# Binder substitutions at an interface with D-ribose pyranase

The target is D-ribose pyranase from the Terrabacteria group.

Target sequence: MLRTGILHPELGAWLARLGHHDRLLISDAGYPMVPGAARIDLGFAPGRPGLLEVVEAVVAVLPLERVWVAAELPEQQPGFFRHLEALLPAGVPVERLADHETFKATAAGVPLMVRTGEFTPFANCLLECGVGF

Starting binder sequence: GRKPTLEDAKAVALKHMSFNRLLDNYTPSLYDEAVSQYEEVASEFREVIESLEGEDDKNEVKSYARYYLSELEEAYEIFLEEERRRQ

Folding the sequences together gives this model.
């Protein structure tokens, strides 16, 4: 285990190995498998863990360059999106992709997807790893 | 009967989570079960949507069910393509 905030051994190992510009998908409960990606499904009960708590734990140990969301998230779930933005380090841009289908196309080819128990529609984010400073 | 609630749609989404878990642990011996679970979950989402046919397309329950049905259908298409390649 690399950090005290993440006890899940496979997730911790992946976060330790991700490098600059590598990408990570953190998804809601219904997101389809990404062909070729490693999959970590954290969902253990309806709505649990939520996306926000998983993102909070990840960004505490993973430097970020950029975050993508589908435009439907801030448009249809503005309160959820505000909470997501509040979890991100200052200065990390959050880009809104045109729609959910564009988001899924952009997330193709990620090395890792982490599926949560989140039931909020469109509650998915793609993280690009930055440098540790 | 009565119109479906958001809780009714979430109960179907729970079955969707189970289907995704089956696919994550898939072996060919589970093929018939995978098809059967897909058909059940898809039918249930469609019933929610159909029960709300007269409602606004932005109705919360209707749009929720449509979102997850679309995700389920894509998951199933990916599954079928991967199964076809195993031939």

All structures and binding outcomes here are computational predictions, not measurements.

## The target's Lys104 edge and Phe119 patch

The first variant changes binder glutamate 74 to aspartate. In helix 3, Glu74 lies against target Pro32 and forms a salt bridge with target Lys104. The variant performs on a par with the starting sequence in silico and is not kept. Asp74 retains both interactions, so a shorter acid appears sufficient.

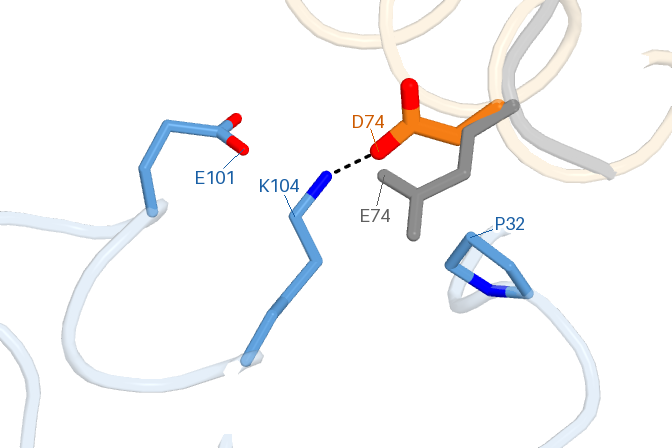
Glutamate 74 to aspartate near Pro32, Glu101 and Lys104, with the old side chain gray, the new one orange and target residues blue. Only one of the repeated predictions is pictured each time, with dashes for its possible hydrogen bonds; the text goes by what most predictions agree on, which may be fewer bonds.

In binder helix 1, lysine 10 to isoleucine is paired with methionine 17 to tryptophan. Both original residues touch target Phe119, and Met17 also meets target Ala29. The pair underperforms in silico and is dropped. Ile10 still touches Phe119, while Trp17 leaves Ala29 and spreads along target Gly43 to Pro46. The indole may be too bulky, although either substitution could be responsible.

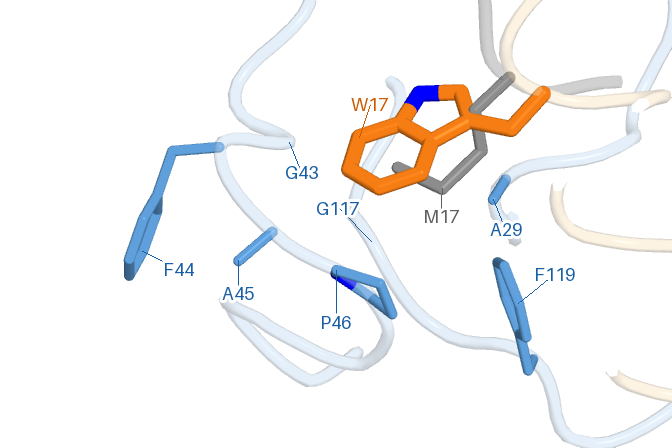
Methionine 17 to tryptophan, with target Ala29, Gly43 to Pro46 and Phe119.

The next variant combines leucine 14 to glutamine with tyrosine 68 to phenylalanine. Leu14 rests on target Pro46; Tyr68 contacts target Gly30 and Phe119 and hydrogen-bonds to the latter's backbone. This variant outperforms the starting sequence in silico and becomes the parent sequence. Gln14 now reaches Phe119, and Phe68 gives up the hydrogen bond but adds target Pro121. A nonpolar ring may suit this patch better, though neither substitution is tested alone.

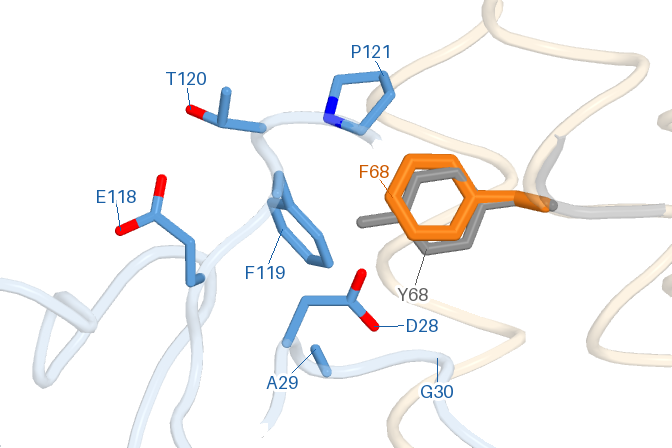
Tyrosine 68 to phenylalanine, with target Gly30, Phe119 and Pro121.

## The target loops around Pro32 and Phe119

Binder glutamate 71 lies against target Pro32, hydrogen-bonds to target His100 and pairs with target Lys104, close to the like charge of target Glu101. Changing it to phenylalanine makes no clear difference in silico, and the parent sequence stands. The ring covers target Gly30, Tyr31, Pro32 and His100, and this packing may offset the lost polar interactions.

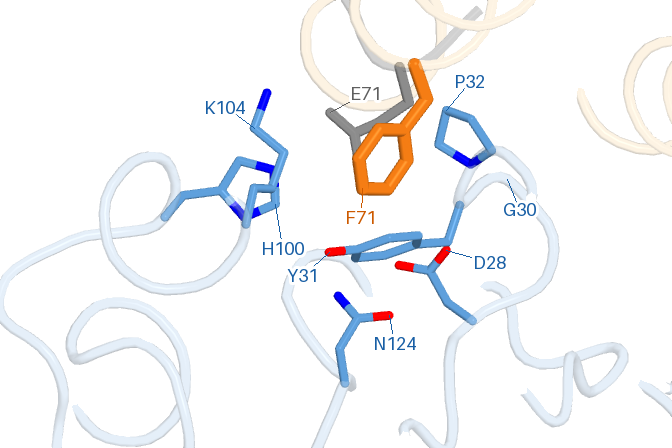
Glutamate 71 to phenylalanine, with target Gly30, Tyr31, Pro32 and His100.

Further along helix 3, glutamate 82 only grazes target Met33 and Pro35. With glutamate 82 to tyrosine, the variant roughly matches the parent sequence in silico and is set aside. Tyr82 settles against Met33, but this contact is probably too peripheral to matter.

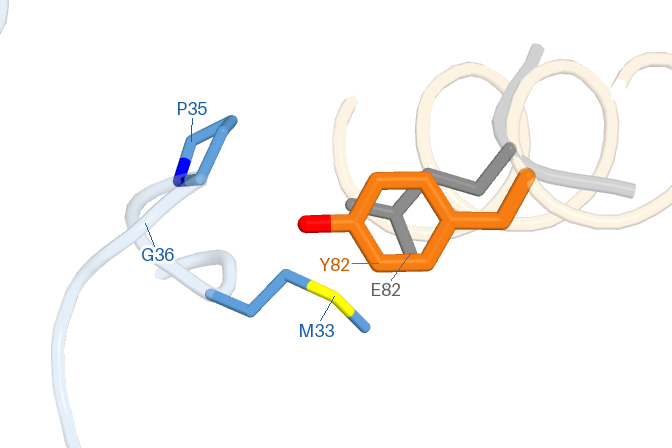
Glutamate 82 to tyrosine, with target Met33 and Pro35.

Methionine 17 to arginine replaces a binder side chain that, in the parent sequence, touches target Gly43, Ala45 and Phe119. The variant underperforms by a wide margin in silico. Arg17 contacts Ala29 and Ala45 and hydrogen-bonds to the Gly43 backbone, but loses Phe119. That bond is unlikely to repay the cost of placing a charge in a largely nonpolar site.

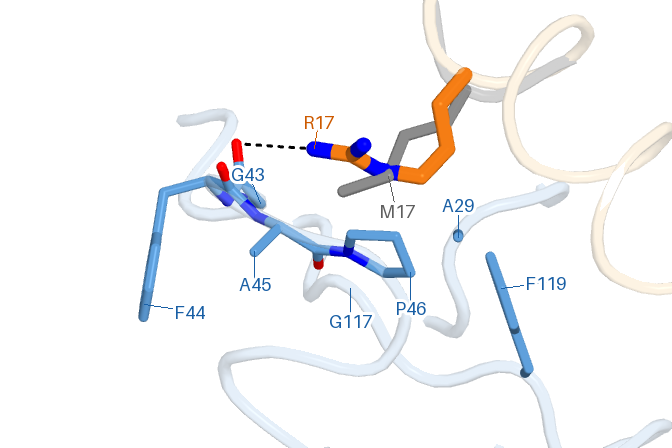
Methionine 17 to arginine, with target Ala29, Gly43, Ala45 and Phe119.

Phenylalanine 68 to valine alters the binder residue lying across target Gly30, Phe119 and Pro121. In silico, the result heavily underperforms the parent sequence. Val68 makes no lasting contact with the target, suggesting that the position needs the reach of a ring as well as hydrophobicity.

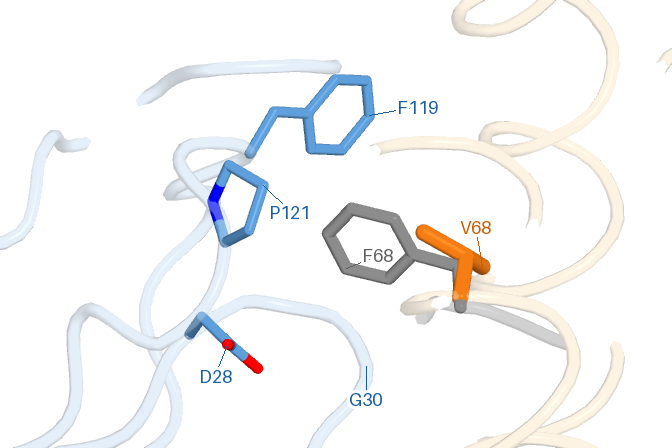
Phenylalanine 68 to valine, with target Gly30, Phe119 and Pro121.

Serine 43 to glutamate accompanies alanine 75 to aspartate. Binder Ser43, in helix 2, has no consistent target contact, whereas Ala75 touches target Pro32. The variant is about level with the parent sequence in silico and is not adopted. Glu43 stays off the interface, and Asp75 adds a hydrogen bond to the backbone of target Met33. Any gain may be offset by the loss of salt bridges from binder Arg21 to target Asp41 and from binder Asp24 to target Arg115.

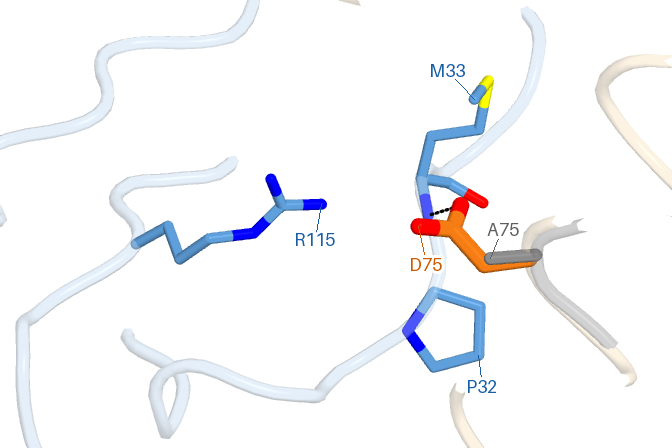
Alanine 75 to aspartate, with target Pro32 and Met33.

## The target's His100 region and the flanks of the site

Glutamate 71 to isoleucine removes the binder carboxylate that engages target His100 and Lys104. This variant strongly underperforms in silico. Ile71 touches only target Gly30 and Pro32, while binder His16 loses Gly30 and binder Tyr64 loses target Pro121. Since phenylalanine is tolerated, lost charge alone cannot explain the result; the β-branched side chain may fit poorly and disturb its neighbors.

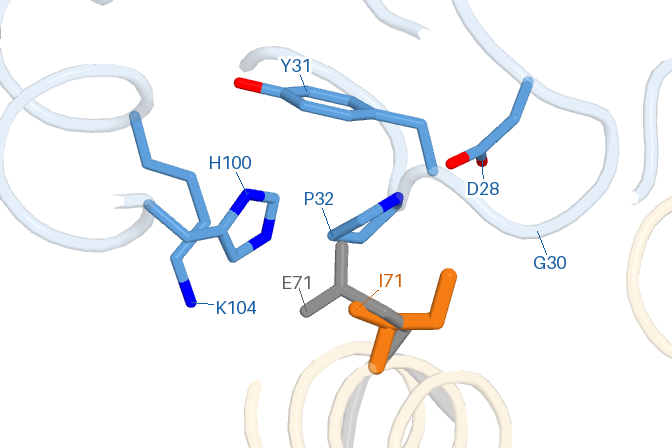
Glutamate 71 to isoleucine, with target Gly30, Pro32, His100 and Lys104.

In helix 1, binder Gln14 contacts target Pro46 and Phe119. Glutamine 14 to isoleucine leaves in silico performance essentially unchanged, so glutamine stays. Ile14 makes the same contacts, which implies that the amide is dispensable.

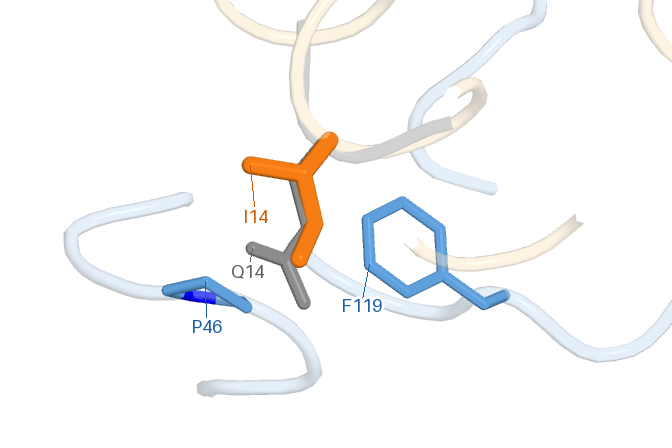
Glutamine 14 to isoleucine, with target Pro46 and Phe119.

Tyrosine 67 to aspartate is combined with glutamate 71 to arginine. Binder Tyr67 nestles against target His100, Pro121 and Phe122, and hydrogen-bonds to Asp28, Asn124 and the Phe122 backbone; binder Glu71 engages His100 and Lys104. The variant underperforms severely in silico. No reliable bound arrangement is predicted, so new contacts cannot be assigned. Removing the ring and placing like charges near target Asp28 and Lys104 could each contribute.

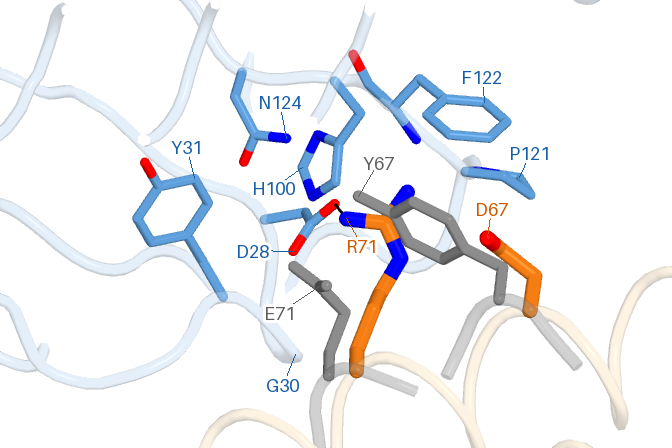
Tyrosine 67 to aspartate and glutamate 71 to arginine, with target Asp28, His100, Phe122 and Asn124.

Glutamate 74 to phenylalanine replaces the binder acid that rests on target Pro32 and pairs with target Lys104. The variant underperforms the parent sequence in silico. Phe74 touches both residues but cannot form the salt bridge. Given that aspartate is tolerated, negative charge seems to be what this position supplies.

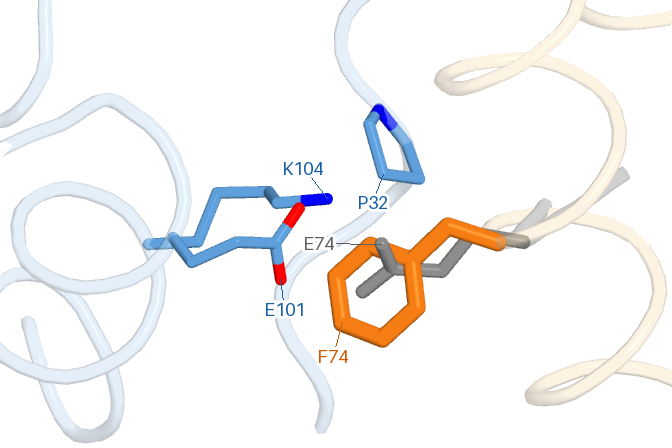
Glutamate 74 to phenylalanine, with target Pro32, Glu101 and Lys104.

## The target's arginines and the surface around Pro121

Aspartate 24 to proline comes with tyrosine 64 to histidine. Binder Asp24 forms salt bridges with target Arg39 and Arg115, and Tyr64 lies on target Phe119 and Pro121. Together, the substitutions greatly underperform in silico. Pro24 merely touches Arg39, and binder Arg21 loses its bridge to target Asp41. His64 keeps Pro121 but trades packing against Phe119 for a hydrogen bond to its backbone. Lost ion pairs, a proline-distorted helix and a more polar ring are all plausible causes.

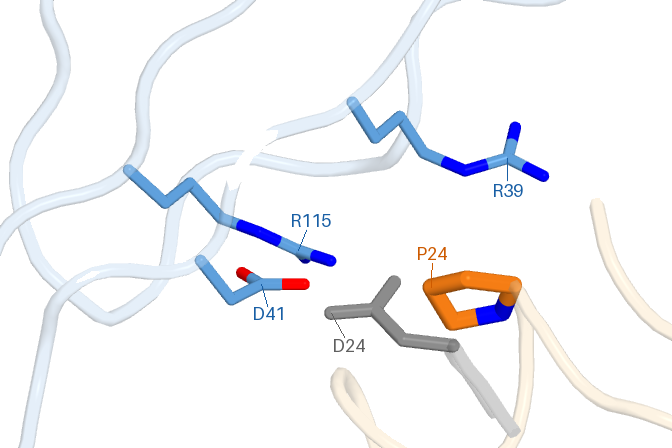
Aspartate 24 to proline, with target Arg39, Asp41 and Arg115.

Another variant joins tyrosine 67 to serine with glutamate 71 to phenylalanine, altering the binder residues that hydrogen-bond to target Asp28, Asn124 and His100. It underperforms drastically in silico. The binder has no dependable predicted placement on the target. Because Phe71 alone is neutral, the loss of Tyr67 is the likely cause: serine keeps a hydroxyl but lacks the ring that positions it.

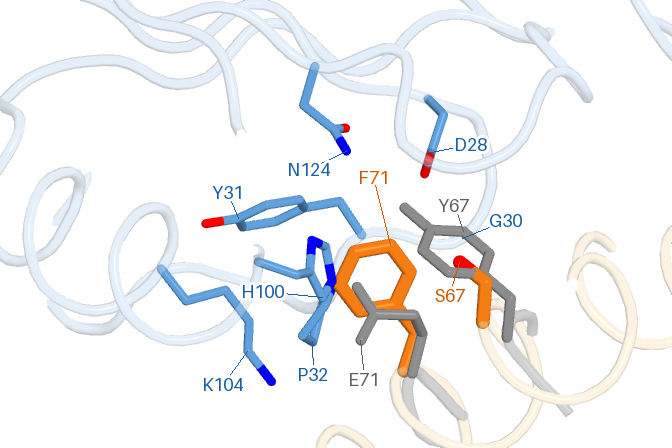
Tyrosine 67 to serine and glutamate 71 to phenylalanine, with target Asp28, Pro32, His100 and Asn124.

Glutamine 14 to glutamate is tested alongside glutamate 71 to leucine. Gln14 touches target Pro46 and Phe119, while Glu71 engages target Pro32, His100 and Lys104. In silico, the variant is comparable to the parent sequence, which is retained. Glu14 only brushes Pro46, and Leu71 contacts target Gly30 and Pro32, just as isoleucine does. The contacts do not explain the differing outcomes, though leucine generally suits a helix better.

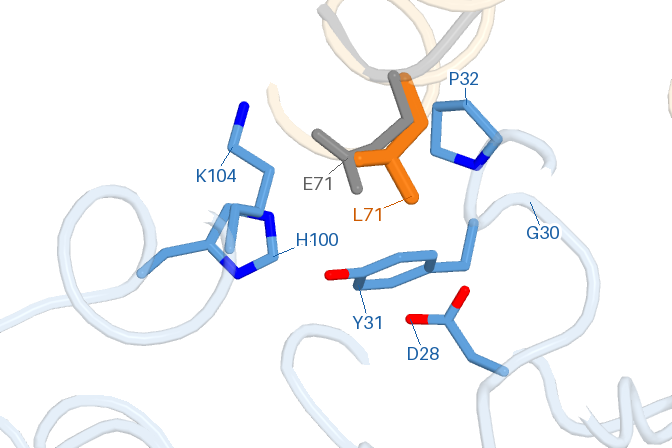
Glutamate 71 to leucine, with target Gly30, Pro32, His100 and Lys104.

Alanine 13 to glutamate is paired with tyrosine 67 to valine. Binder Ala13 touches target Phe119, and Tyr67 occupies the site lined by target Asp28, His100, Pro121, Phe122 and Asn124. The parent sequence far outperforms this variant in silico. Glu13 gains a hydrogen bond to the target Gly30 backbone, but Val67 keeps only Phe122, and binder Tyr64 and Phe68 both lose Phe119. The result fits a need for Tyr67, although Glu13 may share responsibility.

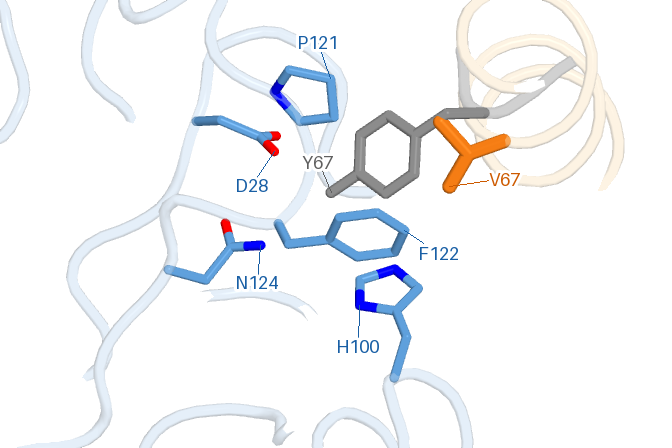
Tyrosine 67 to valine, with target Asp28, His100, Phe122 and Asn124.

Alanine 75 to leucine enlarges the binder side chain facing target Pro32. The variant neither outperforms nor underperforms appreciably in silico and is not carried forward. Leu75 extends to target Met33, apparently finding room but little benefit.

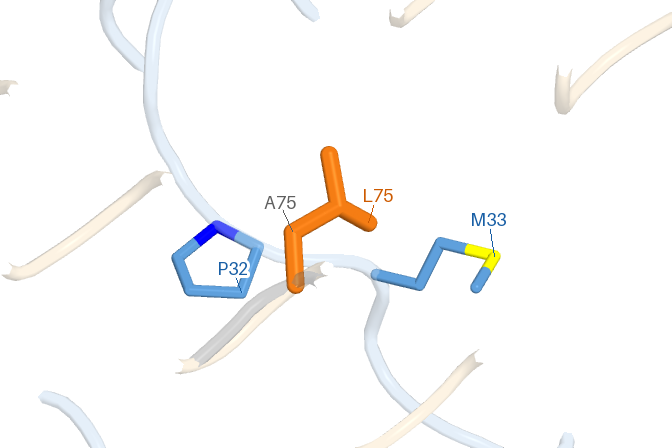
Alanine 75 to leucine, with target Pro32 and Met33.

Tyrosine 64 to phenylalanine removes the hydroxyl from a binder ring lying on target Phe119 and Pro121. This variant outperforms the parent sequence in silico and replaces it. Phe64 keeps both contacts, while binder Lys10 regains Phe119 and binder Met17 regains target Ala29, though some other contacts lapse. The hydroxyl has no predicted hydrogen bond to the target, so removing it may lower the cost of burying the ring.

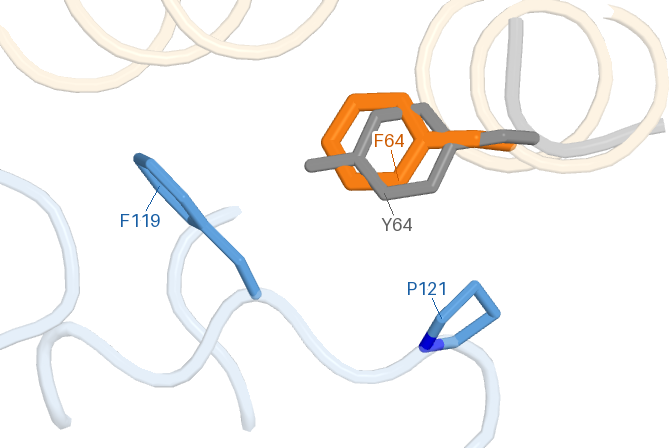
Tyrosine 64 to phenylalanine, with target Phe119 and Pro121.

## What the target favors in a binder

The best design carries leucine 14 to glutamine, tyrosine 64 to phenylalanine and tyrosine 68 to phenylalanine. It far outperforms the starting sequence in silico, and its interface is predicted with confidence.

Final binder sequence: GRKPTLEDAKAVAQKHMSFNRLLDNYTPSLYDEAVSQYEEVASEFREVIESLEGEDDKNEVKSFARYFLSELEEAYEIFLEEERRRQ

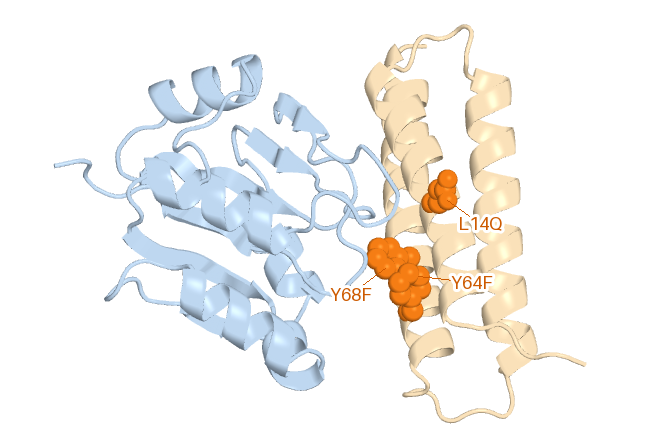
The final complex, with the target pale blue, the binder pale orange and side chains that differ from the start as orange spheres.

The predictions favor a nonpolar cluster around target Phe119, with phenylalanines at binder positions 64 and 68 and a flexible methionine at 17. They also favor Tyr67, which combines ring packing with hydrogen bonds to target Asp28 and Asn124; every variant lacking it fares much worse, though each carries a second substitution.

At the edges, the predictions favor an acid at binder position 74 facing target Lys104. They also support keeping binder Asp24 and Arg21 opposite target Arg39, Arg115 and Asp41, although neither is tested alone. Binder position 71 accepts glutamate, phenylalanine or, in a paired variant, leucine, while positions 14, 75 and 82 appear permissive.

The choices to avoid, on these predictions, are small side chains at binder positions 67 and 68, arginine at 17, isoleucine at 71 and loss of the acid at 74. Tryptophan at 17 and proline at 24 are also suspect.